Target, a glyoxalase-like domain-containing protein from an unclassified Synechococcus: MDALDHLCLQVEDDPELQRHFYLANTPEQIVGLSLDLGILIEAEDFRALLRSGSTERWYVRGGDQTNPITHLKRVFRV

Starting antibody Fv: VH: EVQLQESGPSLVKPSQTLSLTCSVTGVPIIDRIWNWIRKFPGNKFEYMGYINFNGDSDYNPSLKSRISFTRDTSKNQFYLKLNSVTTEDTATYYCAILTFIIWGAGTTVTVSS VL: DVVMTQSPVSLPVSLGDQASISCRSSQSLVLSSGNSFLHWFLQKPGQSPKLLIYKVSNRYSGVPDRFSGSGSGTDFTFKISRVEAEDLGVYFCFQRSHYPPTFGGGTKLEIK

Predicted structure:
């Protein structure tokens, strides 16, 4: 399970974290949130994971603004 | 490394406003979410609230009428203001990062005439 | 608010003993995900709290394996398999399943 899967699972499991996650508007804020959860990753690693399709388990609807992958792609401009 | 340091008066008179500063090094404060927590005599902690990425705050309902948070991103500091204090507000005040893995050292505030 | 009740208030031990601390919540900490956001902290004199256990049973990075947590629902237990001198201080349970987050009253671990 990669760092992106860990973040998405914790967001799904934690209503307060969901609020913070969807308020985050920059790669630095997402990276900061991840680090504070114990997920060691940097912005370029997130971009690589988002580009590689390693997130296919989370990609269930096109255009869904509340999907965590859709949000991350928007923030990281991928 | 991320470090937090609380500062402010050690003594405040009843009915006055308590103002505290959390100074942060190692990360821009706009990139994280920050908490205030206090510990009363007798080992009783109380969560006070947080300030979010966009500068908005959420407070413990028990304090909501008296408390406000602000920040100054250019100084990399965030602030606690607690109005109308009483002796029951005597505590050690801490700032902490969202997940409570990093805390400041705490600053003790006594409310007394 | 969720009330967190710790027992005992004071726990005198000899070095090398097992220590066990109980924490009970006034409501279930189980969220719809099945997770409980119940954590354990240690505060030594003159220091800020340090996270030891998160989400009931997970040790935080760098925490020795003599520390463990268990429990579910409303009943939680923290254990030290062999107490060392560096373990002395006040232990707190903490929940953030429900807002506002709340702390237990603390358990002082001390040498008898």
């Amino acid at each position: 399970m990669d760092a992106l899967d860990h973040l998405c699972l914790q967001v799904e499991d934690d209503p307060e974290l969901q609020r913070h996650f969807y308020l985050a508007n920059t790669p630095e804020q997402i990276v900061g949130l991840s680090l504070d959860l114990g997920i060691l990753i940097e912005a370029e690693d997130f971009r690589a994971l988002l580009r590689s399709g390693s997130t296919e388990r989370w990609y269930v609807r096109g255009g869904d603004q509340t999907n965590p992958i859709t949000h991350l792609k928007r923030v990281f401009r991928v | 490394e991320v470090q937090l340091q609380e500062s402010g008066p050690s003594l405040v008179k009843p009915s006055q406003t308590l103002s505290l500063t959390c100074s942060v090094t190692g990360v821009p404060i706009i990139d994280r979410i920050w908490n205030w927590i206090r510990k009363f005599p007798g080992n009783k902690f109380e969560y006070m609230g947080y300030i979010n990425f966009n500068g908005d705050s959420d407070y413990n309902p028990s304090l909501k009428s008296r408390i406000s948070f602000t920040r100054d991103t250019s100084k990399n500091q965030f602030y606690l203001k607690l109005n109308s204090v009483t002796t029951e507000d005597t505590a050690t005040y801490y700032c902490a990062i969202l997940t409570f893995i990093i805390w400041g050292a705490g600053t003790t505030v006594t409310v007394s005439s | 608010d969720v009330v967190m009740t710790q027992s005992p208030v004071s726990l005198p031990v000899s070095l090398g003993d097992q220590a066990s601390i109980s924490c009970r919540s006034s409501q279930s900490l189980v969220l719809s995900s099945g997770n409980s956001f119940l954590h354990w902290f240690l505060q030594k004199p003159g220091q800020s709290p340090k996270l030891l256990i998160y989400k009931v049973s997970n040790r935080y990075s760098g925490v020795p394996d003599r520390f463990s947590g268990s429990g579910s629902g409303t009943d939680f237990t923290f254990k030290i398999s062999r107490v060392e001198a560096e373990d002395l201080g006040v232990y707190f349970c903490f929940q953030r399943s429900h807002y506002p987050p709340t702390f237990g009253g603390g358990t002082k671990l001390e040498i008898k």

The site is mostly helical, with acidic D13 and D14 on one side, H20, L23, A24 and Q29 in the middle, and D36 on the other side. The light chain faces D13 and D14, and the heavy chain covers the rest. Binder residues are marked heavy or light, and unmarked residues belong to the target. Numbering is sequential along each chain.

All structures and binding effects here are computed rather than measured. Each mutant is built on, and compared with, the template, meaning the best design so far.

## Light S33N

Versus the starting template, light S33N is probably the stronger binder. In CDR-L1, serine simply rests against D13, while the longer asparagine hydrogen-bonds to its backbone. That seems to outweigh the loss of the light N35 hydrogen bond to D13 and the heavy F53 contact with H20. The replacement is carried forward.

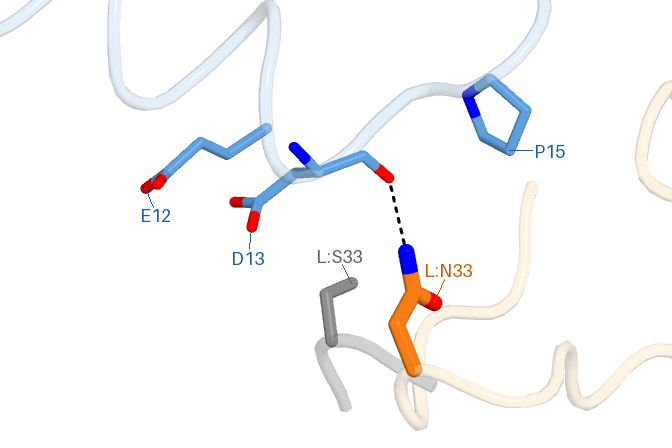
Light S33N near E12, D13 and P15, with the old side chain gray, the new one orange and target residues blue. Dashes in these pictures mark polar contacts in a single prediction; the text goes by what most predictions agree on, which may be fewer bonds.

## Heavy L98D, light N33S

With heavy L98D/light N33S, the predicted grip on the target loosens sharply. The CDR-H3 leucine against H20 becomes an aspartate close to D36, bringing like charges together, and the light-chain reversion gives up the hydrogen bond to D13. Repulsion is a plausible cause, but either replacement may contribute. Neither is kept.

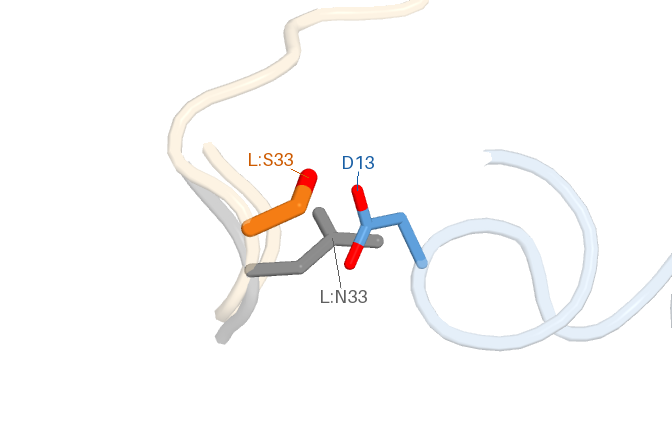
Light N33S beside D13, with the old binder laid onto the new pose.

## Heavy I33A

In the heavy I33A mutant, modelled binding is weaker than in the template. This CDR-H1 isoleucine lies against H20, which alanine can hardly reach, and heavy F53 also loses touch with L33. New contacts from heavy R32 to the G32 backbone and heavy F53 to H20 apparently do not compensate. Isoleucine stays.

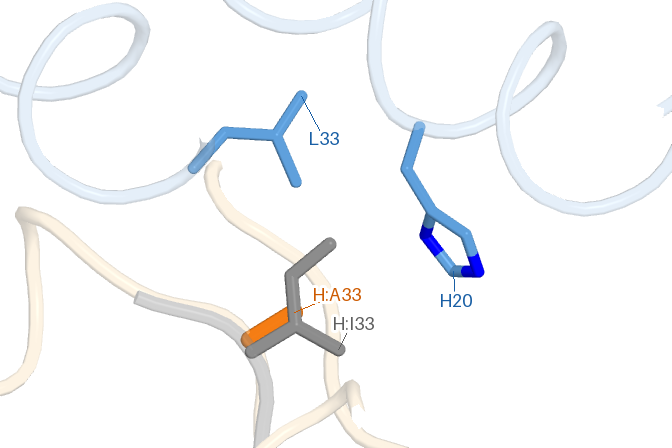
Heavy I33A with H20 and L33.

## Heavy P28K, light Y99W

The heavy P28K/light Y99W mutant, modelled with the target, is seemingly a stronger binder. Neither position, in CDR-H1 and CDR-L3 respectively, holds a steady target contact before or after. Heavy F53 regains its contact with H20, which suggests an indirect effect, though the contacts do not reveal which replacement is responsible. Both enter the template.

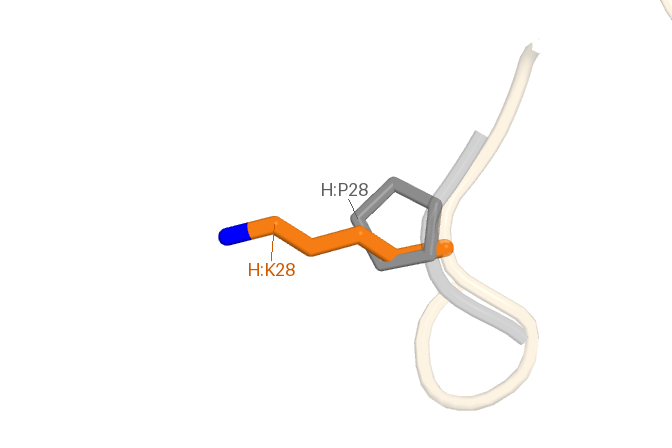
Heavy P28K, with no target residue close enough to draw.

## Heavy R32S

Consider heavy R32S, which is predicted to worsen binding greatly. The CDR-H1 arginine lies along G32 and D36 and forms a salt bridge with the latter. Serine still hydrogen-bonds to D36, but lacks the charge and reach, which probably explains the cost. Heavy N52 also lets go of H20 and L23. The template is unchanged.

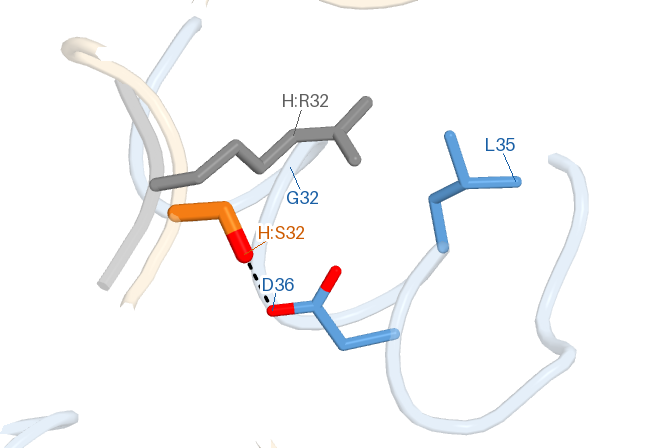
Heavy R32S with G32, L35 and D36.

## Heavy I33A/F53M

If heavy I33A/F53M is tested, it is expected to come out far behind the template. Alanine again leaves H20 almost untouched. In CDR-H2, methionine keeps the phenylalanine's contacts with H20, A24 and Q29 but misses L33. Alanine alone costs less on an earlier template, so exchanging a rigid ring for a flexible chain likely adds to the damage. Both are dropped.

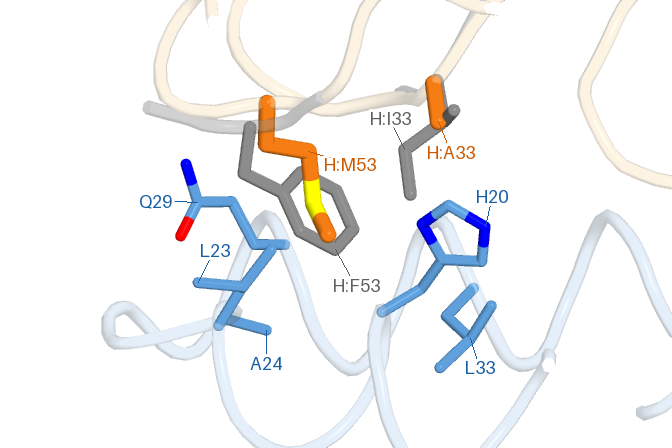
Heavy I33A/F53M with H20, L23, A24, Q29 and L33.

## Heavy F53H

Versus the template, heavy F53H is predicted to be much the weaker binder. Histidine retains A24 and Q29 but loses H20 and L33, and neighbouring heavy N52 loses H20 and L23. A smaller, more polar ring appears to fill this partly hydrophobic surface poorly. Phenylalanine stays.

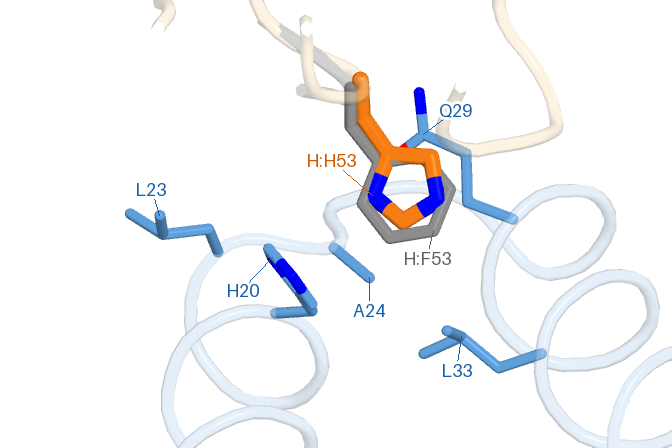
Heavy F53H among H20, L23, A24, Q29 and L33.

## Heavy Y50V, light F37V

With heavy Y50V/light F37V, the computed grip neither tightens nor loosens appreciably. The rings meet H20 from CDR-H2 and D14 from CDR-L1, respectively, whereas the valines only graze them. Gains elsewhere may compensate, including a heavy D58 salt bridge with R19 and a light N33 hydrogen bond to the E12 backbone. The template keeps both rings.

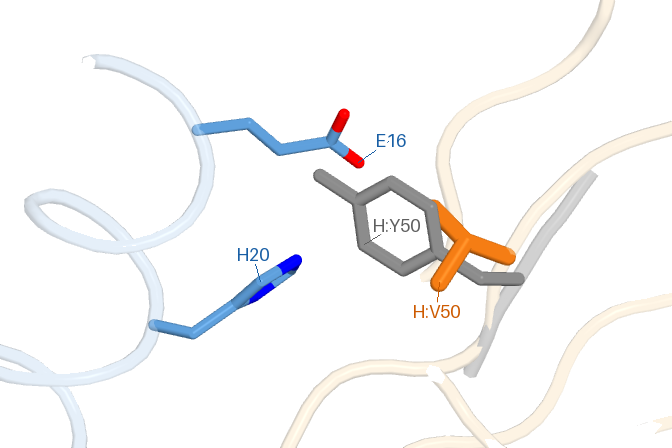
Heavy Y50V with E16 and H20.

## Heavy I30T

In the heavy I30T mutant, predicted binding is about as strong as in the template. This CDR-H1 position hydrogen-bonds to Q29 through its own backbone, and threonine preserves that bond, which likely explains the tolerance. The replacement is not adopted.

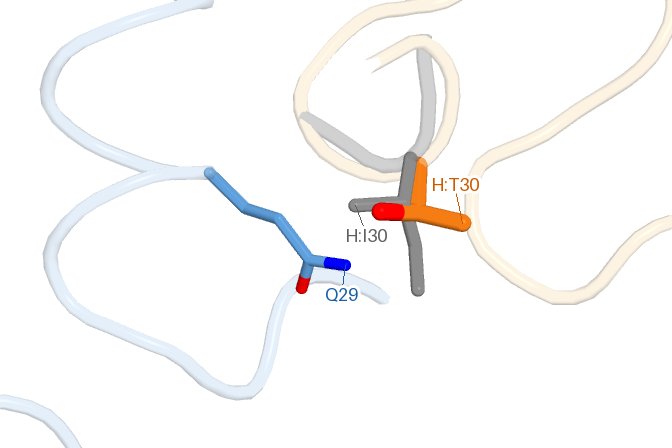
Heavy I30T beside Q29.

## Heavy R32H/F53K

Modelled with the target, heavy R32H/F53K is seemingly a far weaker binder. The mutant cannot be placed reliably, so its contacts are unknown. Mostly neutral histidine is unlikely to reproduce the salt bridge to D36, and lysine would bring charge to where phenylalanine meets A24 and L33. Their shares cannot be separated, and neither is kept.

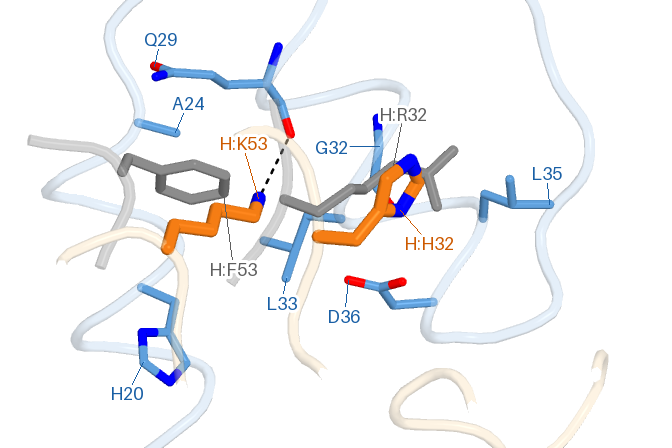
Heavy R32H/F53K with H20, A24, Q29, G32, L33 and D36.

## Light F37Y

Consider light F37Y, which markedly worsens computed binding. Tyrosine sits against D14 just as phenylalanine does, and heavy D58 gains a salt bridge with R19, so the contacts do not explain the result. The added hydroxyl may be hard to accommodate here. The template stands.

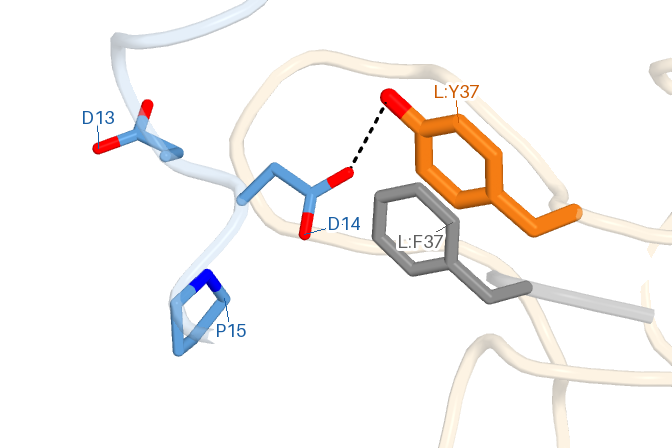
Light F37Y with D13, D14 and P15.

## Heavy N52D

If heavy N52D is tested, it is expected to come out ahead of the template. In CDR-H2, aspartate keeps the contact with L23 and gives up asparagine's hydrogen bond to H20, while heavy F53 now reaches L23 too. Better seating of that neighbouring ring may be the benefit. This mutant becomes the template.

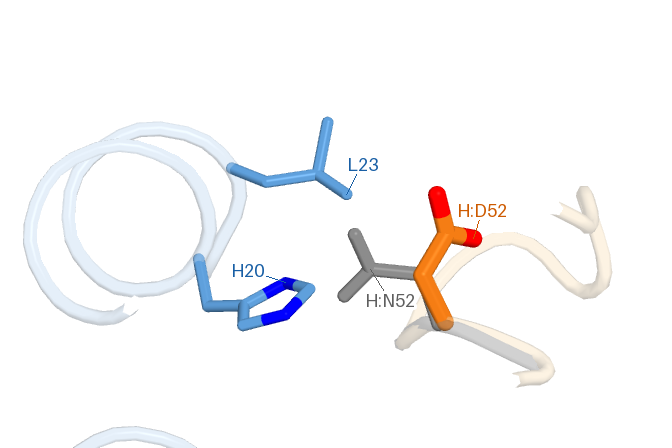
Heavy N52D with H20 and L23.

## Heavy I30A/D52F

Versus the template, heavy I30A/D52F is predicted to bind far more weakly, and no dependable complex emerges. Alanine could in principle keep the backbone hydrogen bond to Q29, as threonine does. Suspicion therefore falls on a bulky ring replacing the small aspartate beside L23, although neither replacement is tried alone. Both are dropped.

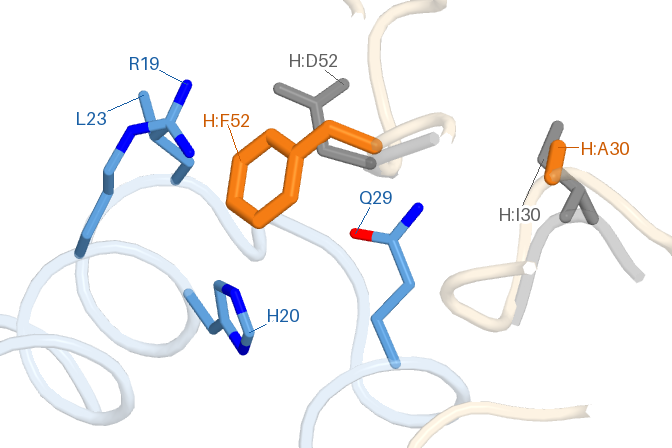
Heavy I30A/D52F with R19, H20, L23 and Q29.

## Heavy F53E

With heavy F53E, the modelled grip loosens drastically and the binder's placement becomes uncertain. The template's ring spans H20, L23, A24, Q29 and L33. Glutamate offers much less nonpolar surface, and burying its charge among these residues is probably costly. Phenylalanine stays.

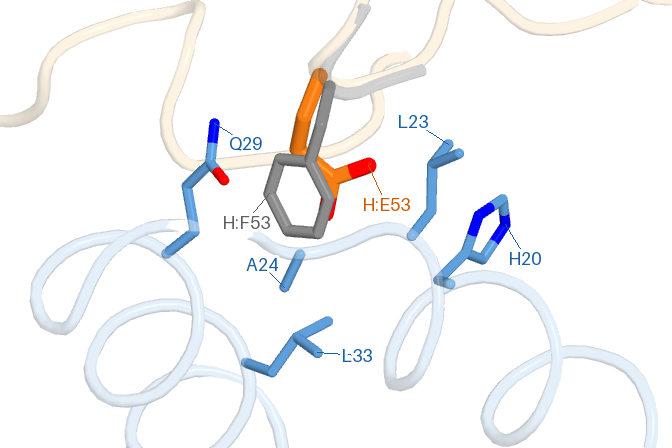
Heavy F53E laid onto the template's pose, with H20, L23, A24, Q29 and L33.

## Heavy D31G, light F37H

In heavy D31G/light F37H, predicted binding is far weaker than in the template. Glycine removes the CDR-H1 side chain next to E28 and may make the loop floppier, while histidine puts a polar ring where phenylalanine meets D14. The model is too uncertain to show new contacts, and either replacement could be responsible. Neither is kept.

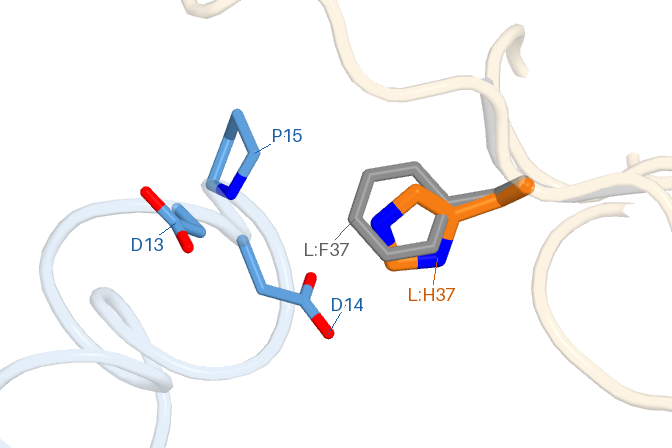
Light F37H laid onto the template's pose, with D13, D14 and P15.

## Light F37A/R96V

The light F37A/R96V mutant, as modelled, is seemingly a much weaker binder, with no settled position on the target. It removes both the ring against D14 and the CDR-L3 arginine that forms salt bridges with D14 and E16. Since light F37V is tolerated in another pairing, the lost charge is the likelier cause. The template stands.

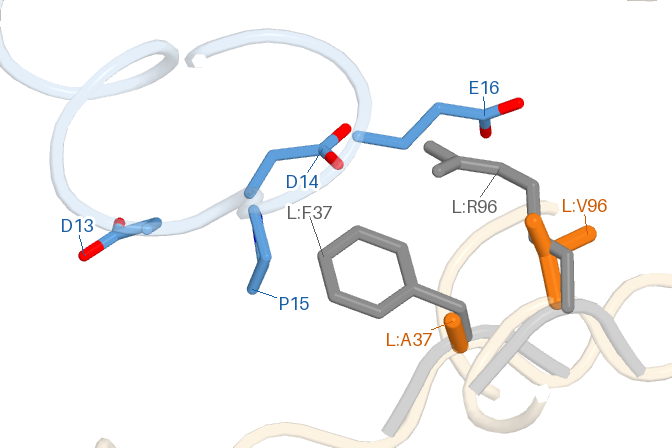
Light F37A/R96V laid onto the template's pose, with D13, D14, P15 and E16.

## Light L31I

Consider light L31I, which leaves predicted binding about where it is. Leucine and isoleucine both touch P15 from CDR-L1, and their similar size and hydrophobicity seem to suit the proline ring equally. The template retains leucine.

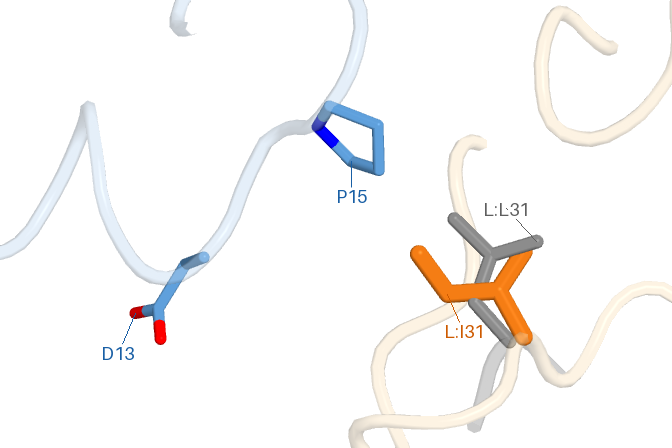
Light L31I with D13 and P15.

## Light R96Y

If light R96Y is tested, it is expected to come out far behind the template. Neutral tyrosine cannot replace the salt bridges to D14 and E16, and the mutant yields no trustworthy bound structure. As a lone replacement, it supports the inference that this acidic patch needs a positive partner. Arginine stays.

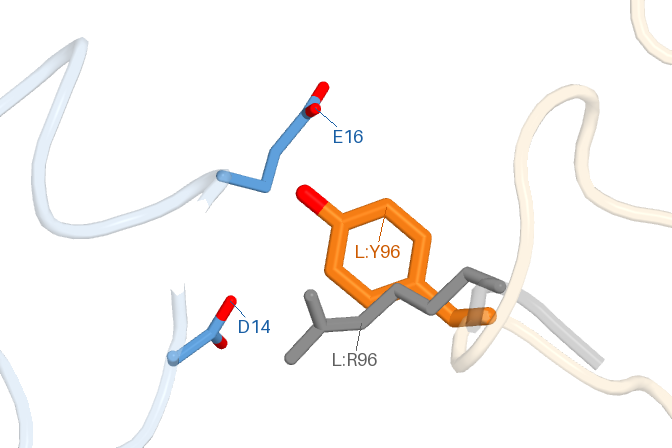
Light R96Y with D14 and E16.

## Final design

The best design carries heavy P28K/N52D and light S33N/Y99W. It has a confidently modelled interface and is predicted to bind far better than the start.

Final sequence: VH: EVQLQESGPSLVKPSQTLSLTCSVTGVKIIDRIWNWIRKFPGNKFEYMGYIDFNGDSDYNPSLKSRISFTRDTSKNQFYLKLNSVTTEDTATYYCAILTFIIWGAGTTVTVSS VL: DVVMTQSPVSLPVSLGDQASISCRSSQSLVLSNGNSFLHWFLQKPGQSPKLLIYKVSNRYSGVPDRFSGSGSGTDFTFKISRVEAEDLGVYFCFQRSHWPPTFGGGTKLEIK

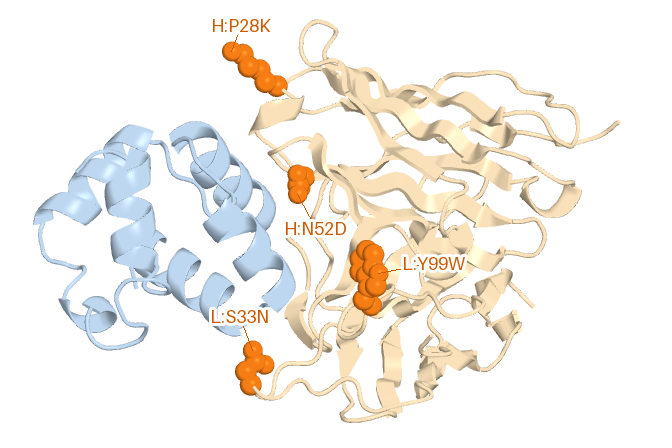
The final complex, with the target pale blue, the binder pale orange and side chains that differ from the start as orange spheres.

## What the target wants

The predictions favor a hydrophobic centre flanked by positive charges. Heavy F53 supplies a nonpolar ring across H20, L23, A24, Q29 and L33, supported by heavy I33 and probably heavy L98 against H20. On the flanks, heavy R32 pairs with D36, and light R96 with D14 and E16. Aspartate is favored at heavy 52, beside L23, and asparagine at light 33, within reach of the D13 backbone. Heavy K28 and light W99 help as a pair, for unclear reasons.

Heavy I30T, light L31I and the combination heavy Y50V/light F37V appear tolerated without gain. The models argue against removing either arginine, putting polar or charged residues at heavy 53, shortening heavy I33 to alanine, or using tyrosine at light 37. Less directly, paired replacements warn against bulk at heavy 52 and an acid at heavy 98, close to D36.